Side-chain substitutions in a minibinder against a DUF1292 protein

The target was the DUF1292 domain-containing protein from Tissierellia.

Target sequence: MPEKHIFYDALGNEIEFVVKAKFNFDDQEYVALLPAKEIDALTYILKIEMNDDGEEVLVHVDDEELEEATDIYEEIIKNHLQ

Starting minibinder sequence: MIYALRISKEAIEPLRQFARERGINVRFVERGDEYYAEVEGDEDEAYRRYFLFLRFLQENGLDFEMFPKKQ

Folding the sequences together gives this model.
């Protein structure tokens, strides 16, 4: 079964996602997340960073970087479908 | 129920216009050099508005942060 994981908004509310993949590319760590409660939800590919306050955060990936990360994600998913 | 997006300053006006076009109330909060967009509704509506705004930010290349650990 896909693993569900709790993430938090800026107020500490729980936001539930399915973690589809975690991977590294070019010394950056990425996660592919699917909202657990949304029908027809899109998979979000975000990167994990440490902000200036020392907090681990998930941030937006720009379009060029996202294209590369998406290619890696799709390859991972194809390998798991076997 | 209130959900909050931690956003860049550059996201404020685009998100304000997006919300206005859809008749969605949004409250922007500035604390130091940090910016937040707060959405309100009953549990299901606030949740839906949060993701609607998140998708808008993603599609328009506007910065936001989510938290893997409770703050």

All structures and binding outcomes were computed predictions, and none was tested by experiment.

The first candidate carried A4K/E65Y. Binder A4, in strand 1, made backbone hydrogen bonds to target D9 and A10 and touched L11, while binder E65, in strand 4, lay against target V57. The pair was predicted to be harmless, and the starting sequence remained the working design. K4 kept the hydrogen bonds, as backbone interactions often survive a change of side chain. Added contacts from K4 to target A10 and from Y65 to target V59 brought no evident gain.

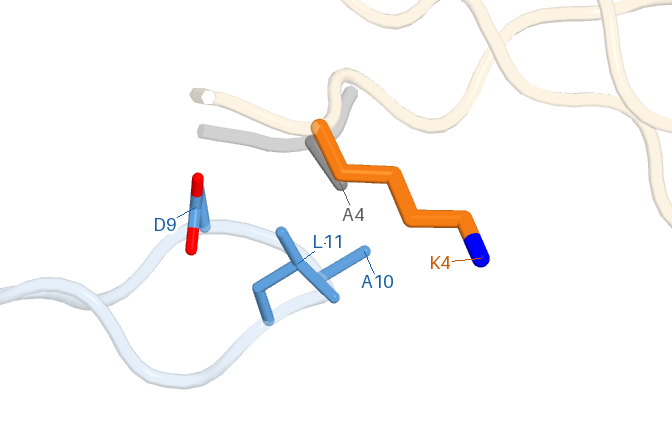
A4K beside target D9, A10 and L11, with the old side chain in gray, the new one in orange and target residues in blue. In every panel, a dashed line is a polar contact in that particular model; the description keeps to bonds found in a majority of the models.

In F67M/K69E, the replaced phenylalanine had reached from strand 4 to target Y8, D9, A10 and V57, whereas the loop lysine had only grazed target Y8 and E56. This candidate was predicted to bind worse. M67 kept its backbone pairing with target Y8, but its side chain met only target E55 and V57. Lost aromatic packing probably outweighed a new backbone hydrogen bond between E69 and target I6.

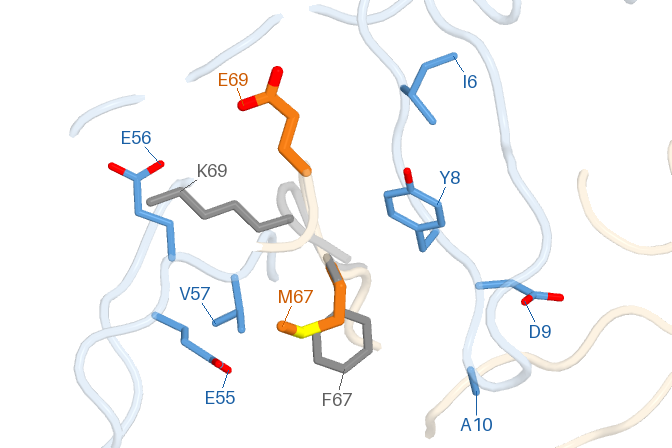
F67M/K69E with target I6, Y8 to A10 and E55 to V57.

Y50P/D63E/M66L altered three sites. Binder Y50, in helix 2, had rested on target D9 and I15, binder D63 had brushed target H60, and binder M66 had packed against target F17 and L58. The predicted effect was negative. P50 made no lasting contact, E63 settled against target H60, and binder L66 kept its backbone bond to target L58 but lost the packing there. Proline was a plausible cause, since it removed a ring and tends to disrupt helices.

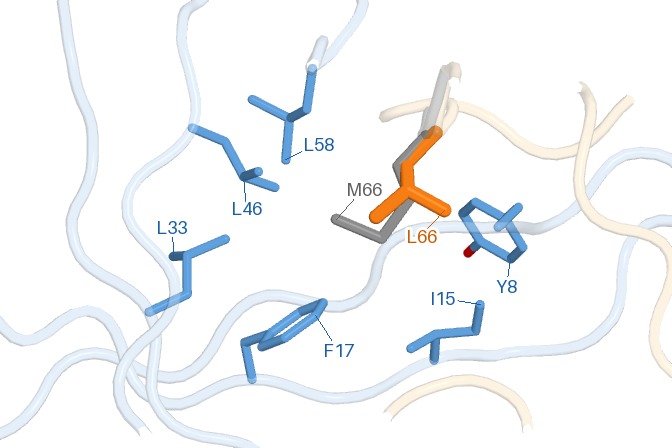
M66L among target Y8, I15, F17, L33, L46 and L58.

Y50S changed only the tyrosine that covered target D9 and I15. It was predicted to be harmful. Serine held neither contact, and new hydrogen bonds from binder Y47 to the target backbone did not compensate. Position 50 therefore appeared to need a large side chain, apart from any effect of proline on the helix.

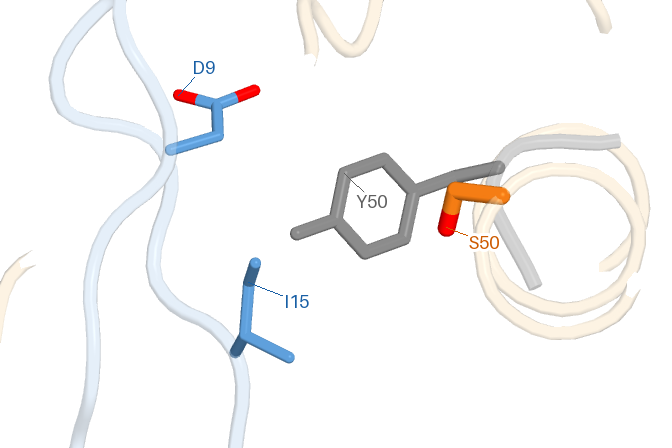
Y50S opposite target D9 and I15.

E65Q removed the charge from the binder glutamate next to target V57. Predicted binding was essentially unchanged, and the substitution was not kept. Q65 touched target V59 instead. Together with the earlier tyrosine, this suggested that position 65 did not require a negative charge.

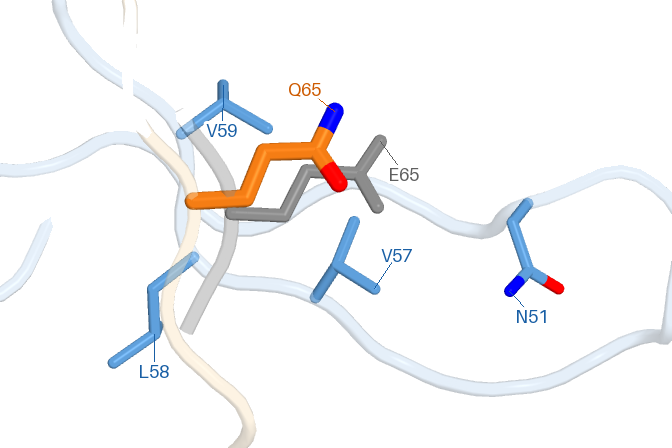
E65Q near target N51, V57, L58 and V59.

E38D shortened a glutamate in binder strand 3 that had only marginal contact with target L11. The predicted effect was neutral, leaving the working design as it was. D38 had no steady partner on the target, consistent with a peripheral position that contributed little.

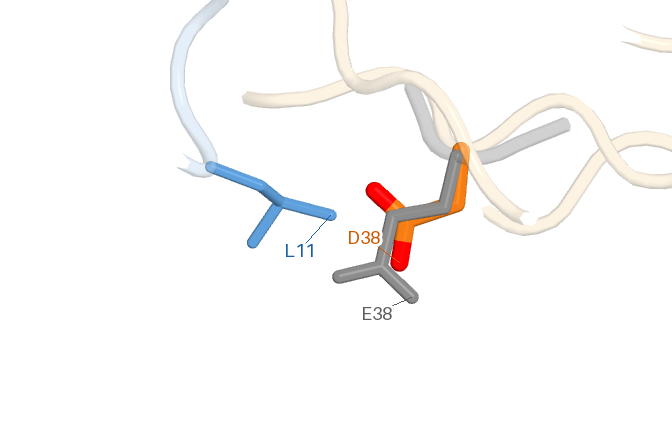
Binder substitution E38D and target L11.

The next candidate was R6E/E34N/F64I. Binder R6, in strand 1, had formed salt bridges with target D53 and E55, binder E34 had sat near the like-charged D53, and the binder loop residue F64 had lain against target L46 and H60. The combination was predicted to bind worse. E6 lost the salt bridges and N34 made no steady contact, while I64 retained the phenylalanine's partners. Reversing a positive charge beside an acidic patch was the likeliest cause, although it was not tested alone.

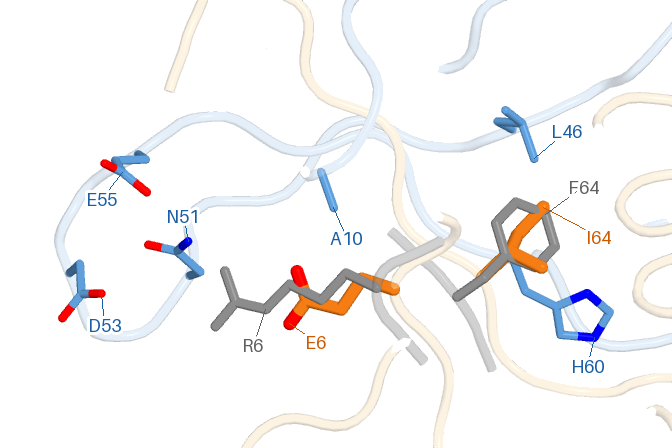
R6E and F64I with target A10, L46, N51, D53, E55 and H60.

Y47H/F51L/D63K replaced two aromatic residues of helix 2 and a loop aspartate. Y47 had contacted target K37 and E38, F51 had contacted target I15, F17 and P35, and D63 had skimmed target H60. The set was predicted to be helpful and became the working design. H47 only grazed the target, while L51 lay against target F17, P35 and E38 and made a backbone hydrogen bond to Y44. Binder K63 met target H60, and binder R55 gained contact with target Y44. Smaller side chains may have let the helix settle better, and lysine may have suited the acidic target, but the contributions could not be separated.

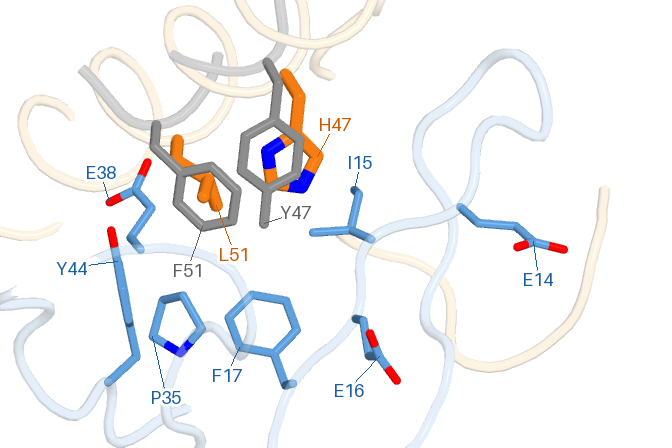
Y47H and F51L facing target E14 to F17, P35, E38 and Y44.

R6N/L51K exchanged the arginine that bridged to target D53 and E55 and the new leucine beside target F17, P35 and E38. Its predicted effect was negative. N6 lost contact with the target. K51 reached target I15, F17 and the E16 backbone but gave up P35, E38 and the bond to Y44. Either the missing salt bridges or a charge on a largely hydrophobic patch could have been responsible.

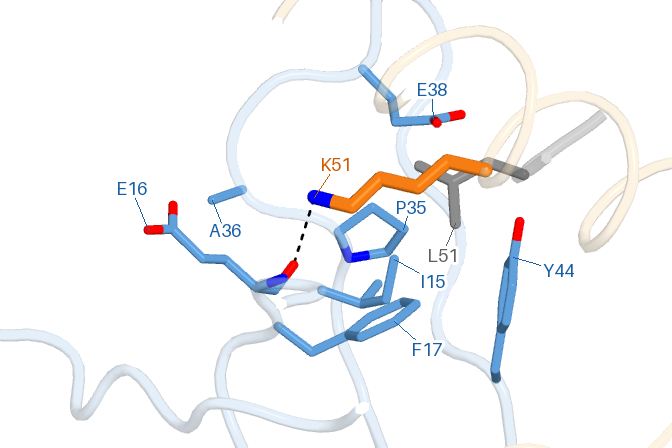
L51K with target I15 to F17, P35, E38 and Y44.

In M1I/R6Y/F67Y, the original methionine had scarcely reached target N13, the arginine had held its salt bridges, and the phenylalanine had covered target Y8 to A10 and V57. The candidate was predicted to bind worse. I1 made no steady contact, Y6 traded the salt bridges for packing against target D9 and A10, and the Y67 side chain touched only target V57. The losses at positions 6 and 67 were both plausible causes.

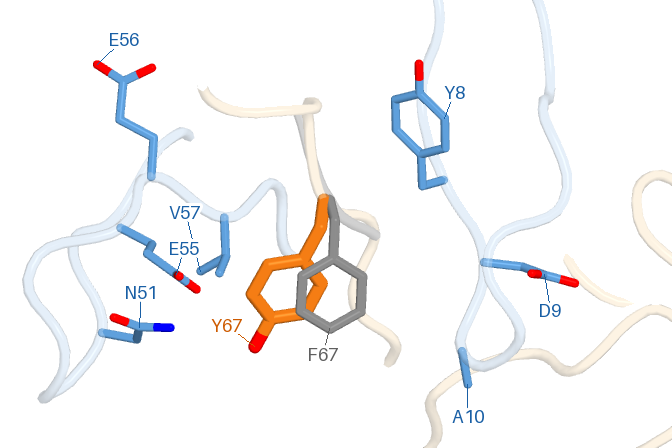
F67Y among target Y8 to A10, N51 and E55 to V57.

F67L replaced that same ring over target Y8, D9, A10 and V57 without any other change. It was predicted to be harmful. Leucine preserved the backbone pairing and packing with target Y8 but lost the other partners. The broad, flat phenyl group apparently spanned this surface in a way that an aliphatic side chain could not.

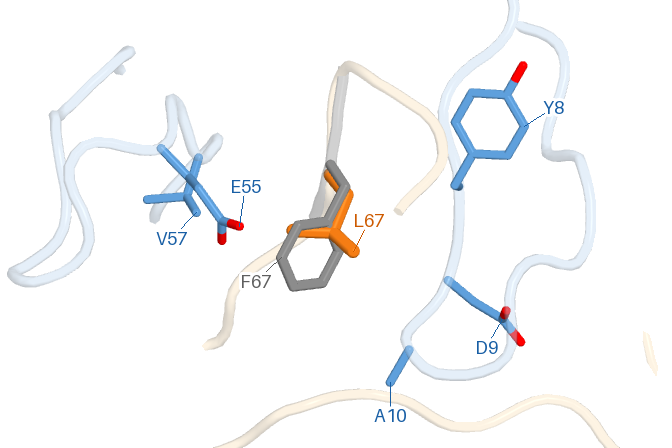
F67L beside target Y8, D9, A10, E55 and V57.

E34R reversed the charge of the strand 3 glutamate that lay close to target D53. The candidate was predicted to bind better and was adopted as the working design. R34 formed a salt bridge with D53. Because the substitution stood alone, the gain could be assigned to it, most likely through turning a repulsion into an attraction.

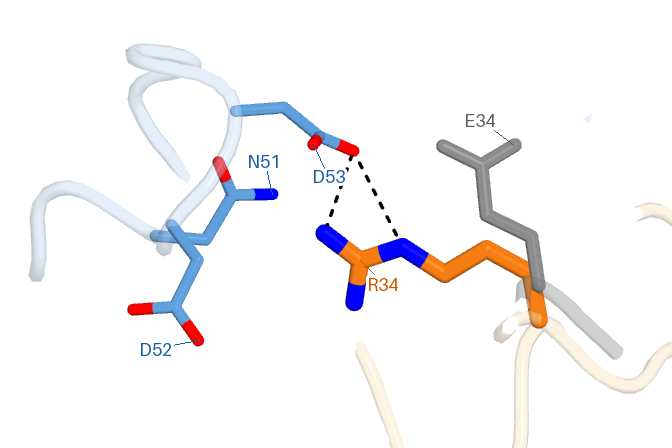
E34R next to target N51, D52 and D53.

K69H changed a binder loop lysine with only glancing contacts to target Y8 and E56. It was predicted to be harmless but was not carried forward. H69 formed a hydrogen bond to target E56, which may have been too exposed to water to add much.

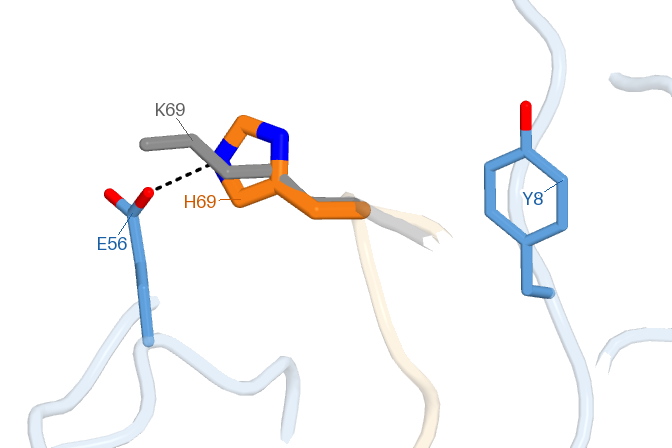
K69H with target Y8 and E56.

M66L/K69H combined that loop substitution with replacement of the strand 4 methionine, which by then lay against target F7, F17 and L58. Predicted binding stayed about level, and the working design was retained. Binder L66 kept those partners and the backbone bond to target L58, and H69 again bonded to target E56. Leucine thus seemed an adequate hydrophobic residue here, which pointed further to Y50P as the problem in the earlier triple substitution.

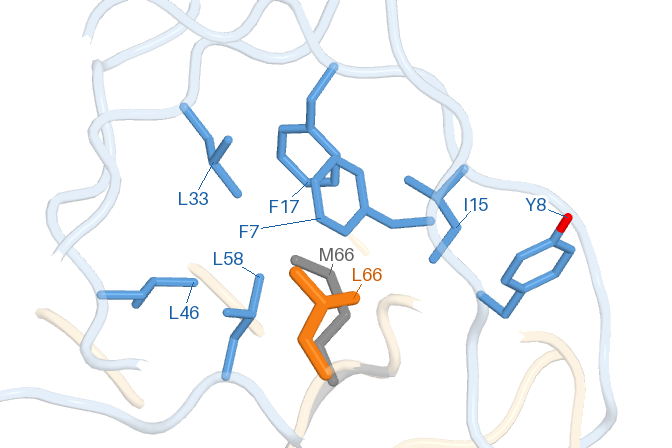
M66L surrounded by target F7, Y8, I15, F17, L33, L46 and L58.

R34M/F64H replaced the arginine paired with target D53 and the phenylalanine lying on target L46 and H60. The predicted effect was strongly negative. M34 made no steady contact, and binder R6 also lost its salt bridge to target E55. H64 stayed on target H60 and bonded to its backbone but left L46. Weakening the charge pairing and a hydrophobic contact together may explain the size of the drop.

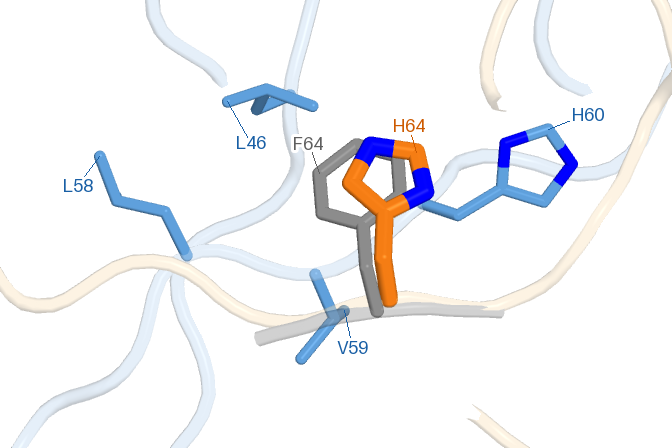
F64H near target L46, L58, V59 and H60.

Y3H altered a strand 1 tyrosine that rested against target N13. The predicted effect was neutral, and tyrosine was kept. H3 retained that contact, touched target I15 and formed a hydrogen bond to target D9. The contacts did not explain why these additions gave no benefit.

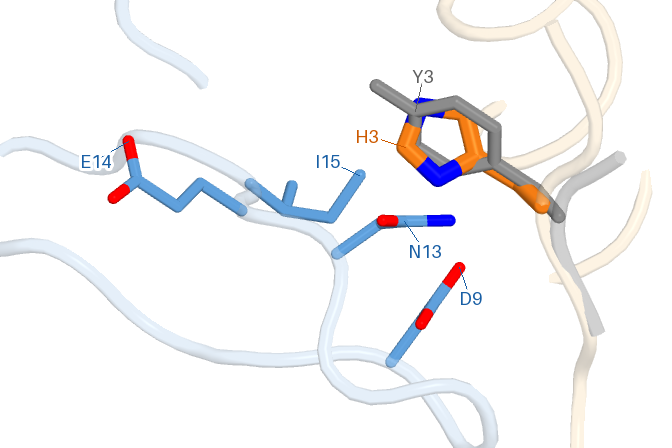
Y3H beside target D9, N13, E14 and I15.

K70P placed proline in the binder's terminal loop, where lysine had touched target Y8. It was predicted to be harmless, and the working design did not change. P70 maintained the contact, so neither the charge nor the flexibility of lysine appeared important.

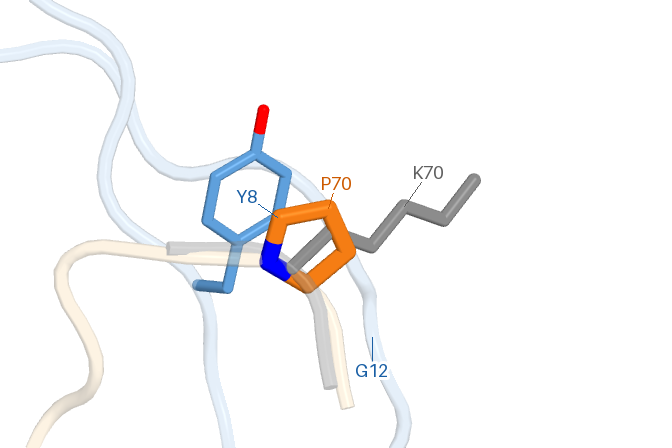
K70P with target Y8 and G12.

L54M/P68T changed a helix 2 leucine that lay on target Y44 and a loop proline that contacted target F7, E56 and L58. The predicted effect was positive, and both substitutions entered the working design. M54 remained on target Y44. T68 stayed against target F7 and E56 and formed backbone and side-chain hydrogen bonds with E56, while binder Q58 gained contacts with target H60 and V61. Threonine offers a backbone NH and a hydroxyl that proline lacks and may have extended the strand pairing, although a contribution from M54 could not be excluded.

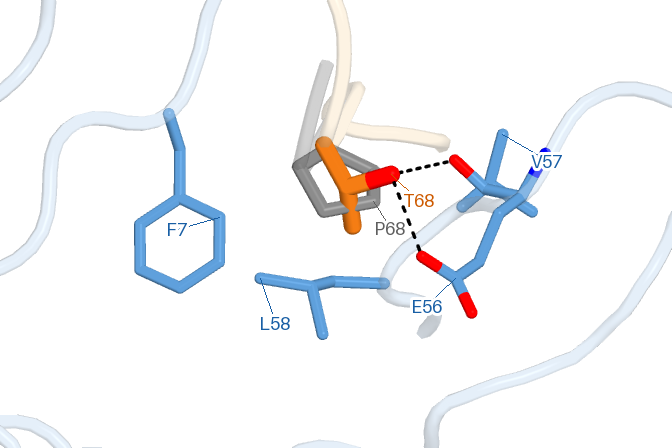
P68T alongside target F7, E56, V57 and L58.

E65P replaced the strand 4 glutamate, which then formed a hydrogen bond to target N51, touched V57 and lay near the like-charged E55. The candidate was predicted to bind far worse and was discarded. No reliable binding arrangement was obtained, so its contacts were unknown. Since glutamine and tyrosine had been tolerated, proline probably distorted the backbone next to the pairing between binder M66 and target L58.

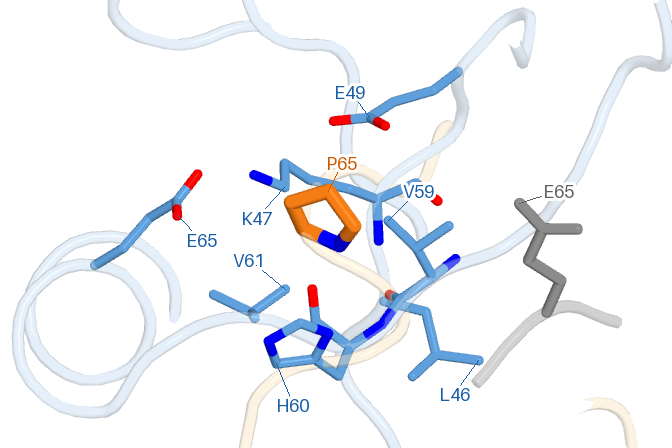
Binder substitution E65P laid onto the earlier design's pose, with target L46, K47, E49 and V59 to V61.

The best design overall carried E34R/Y47H/F51L/L54M/D63K/P68T. It was predicted to bind far better than the starting sequence, and its interface was modelled with confidence.

Final sequence: MIYALRISKEAIEPLRQFARERGINVRFVERGDRYYAEVEGDEDEAHRRYLLFMRFLQENGLKFEMFTKKQ

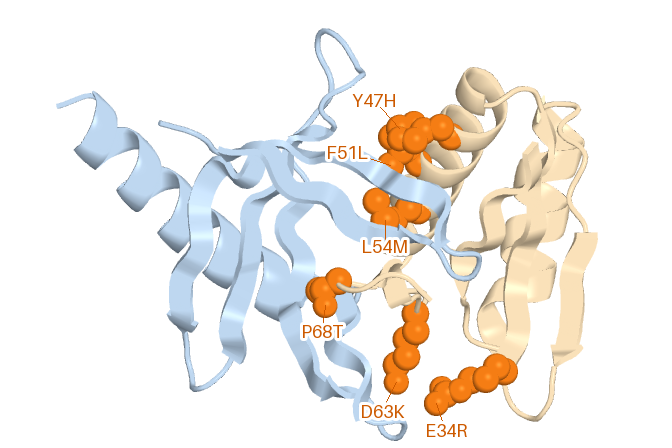
The final complex, with the target in pale blue, the binder in pale orange and side chains that differ from the start as orange spheres.

The predictions favored a binder that paired its backbone with the target, through binder positions 4, 66, 67 and 68 opposite target A10, L58, Y8 and E56, respectively. Around that pairing they favored phenylalanine at 67, a large side chain such as tyrosine at 50 over target D9 and I15, and methionine or leucine at 66 against target F7, F17 and L58. Positive charge suited target D53 and E55, as shown directly for binder R34 and suggested for R6 by the poorer predictions for every candidate that replaced it. Support for a hydrophobic residue at 64 reaching target L46, and for binder H47, L51, M54, K63 and T68, came only from combined substitutions.

Binder positions 3, 4, 38, 69 and 70 each accepted a substitution with little predicted effect, and extra contacts there did not ensure a gain. The predictions argued against shrinking position 50, replacing F67 and putting proline at 65 in the pairing strand. They also disfavored acidic side chains facing target D53 and, less certainly, polar or charged ones at positions 51 and 64.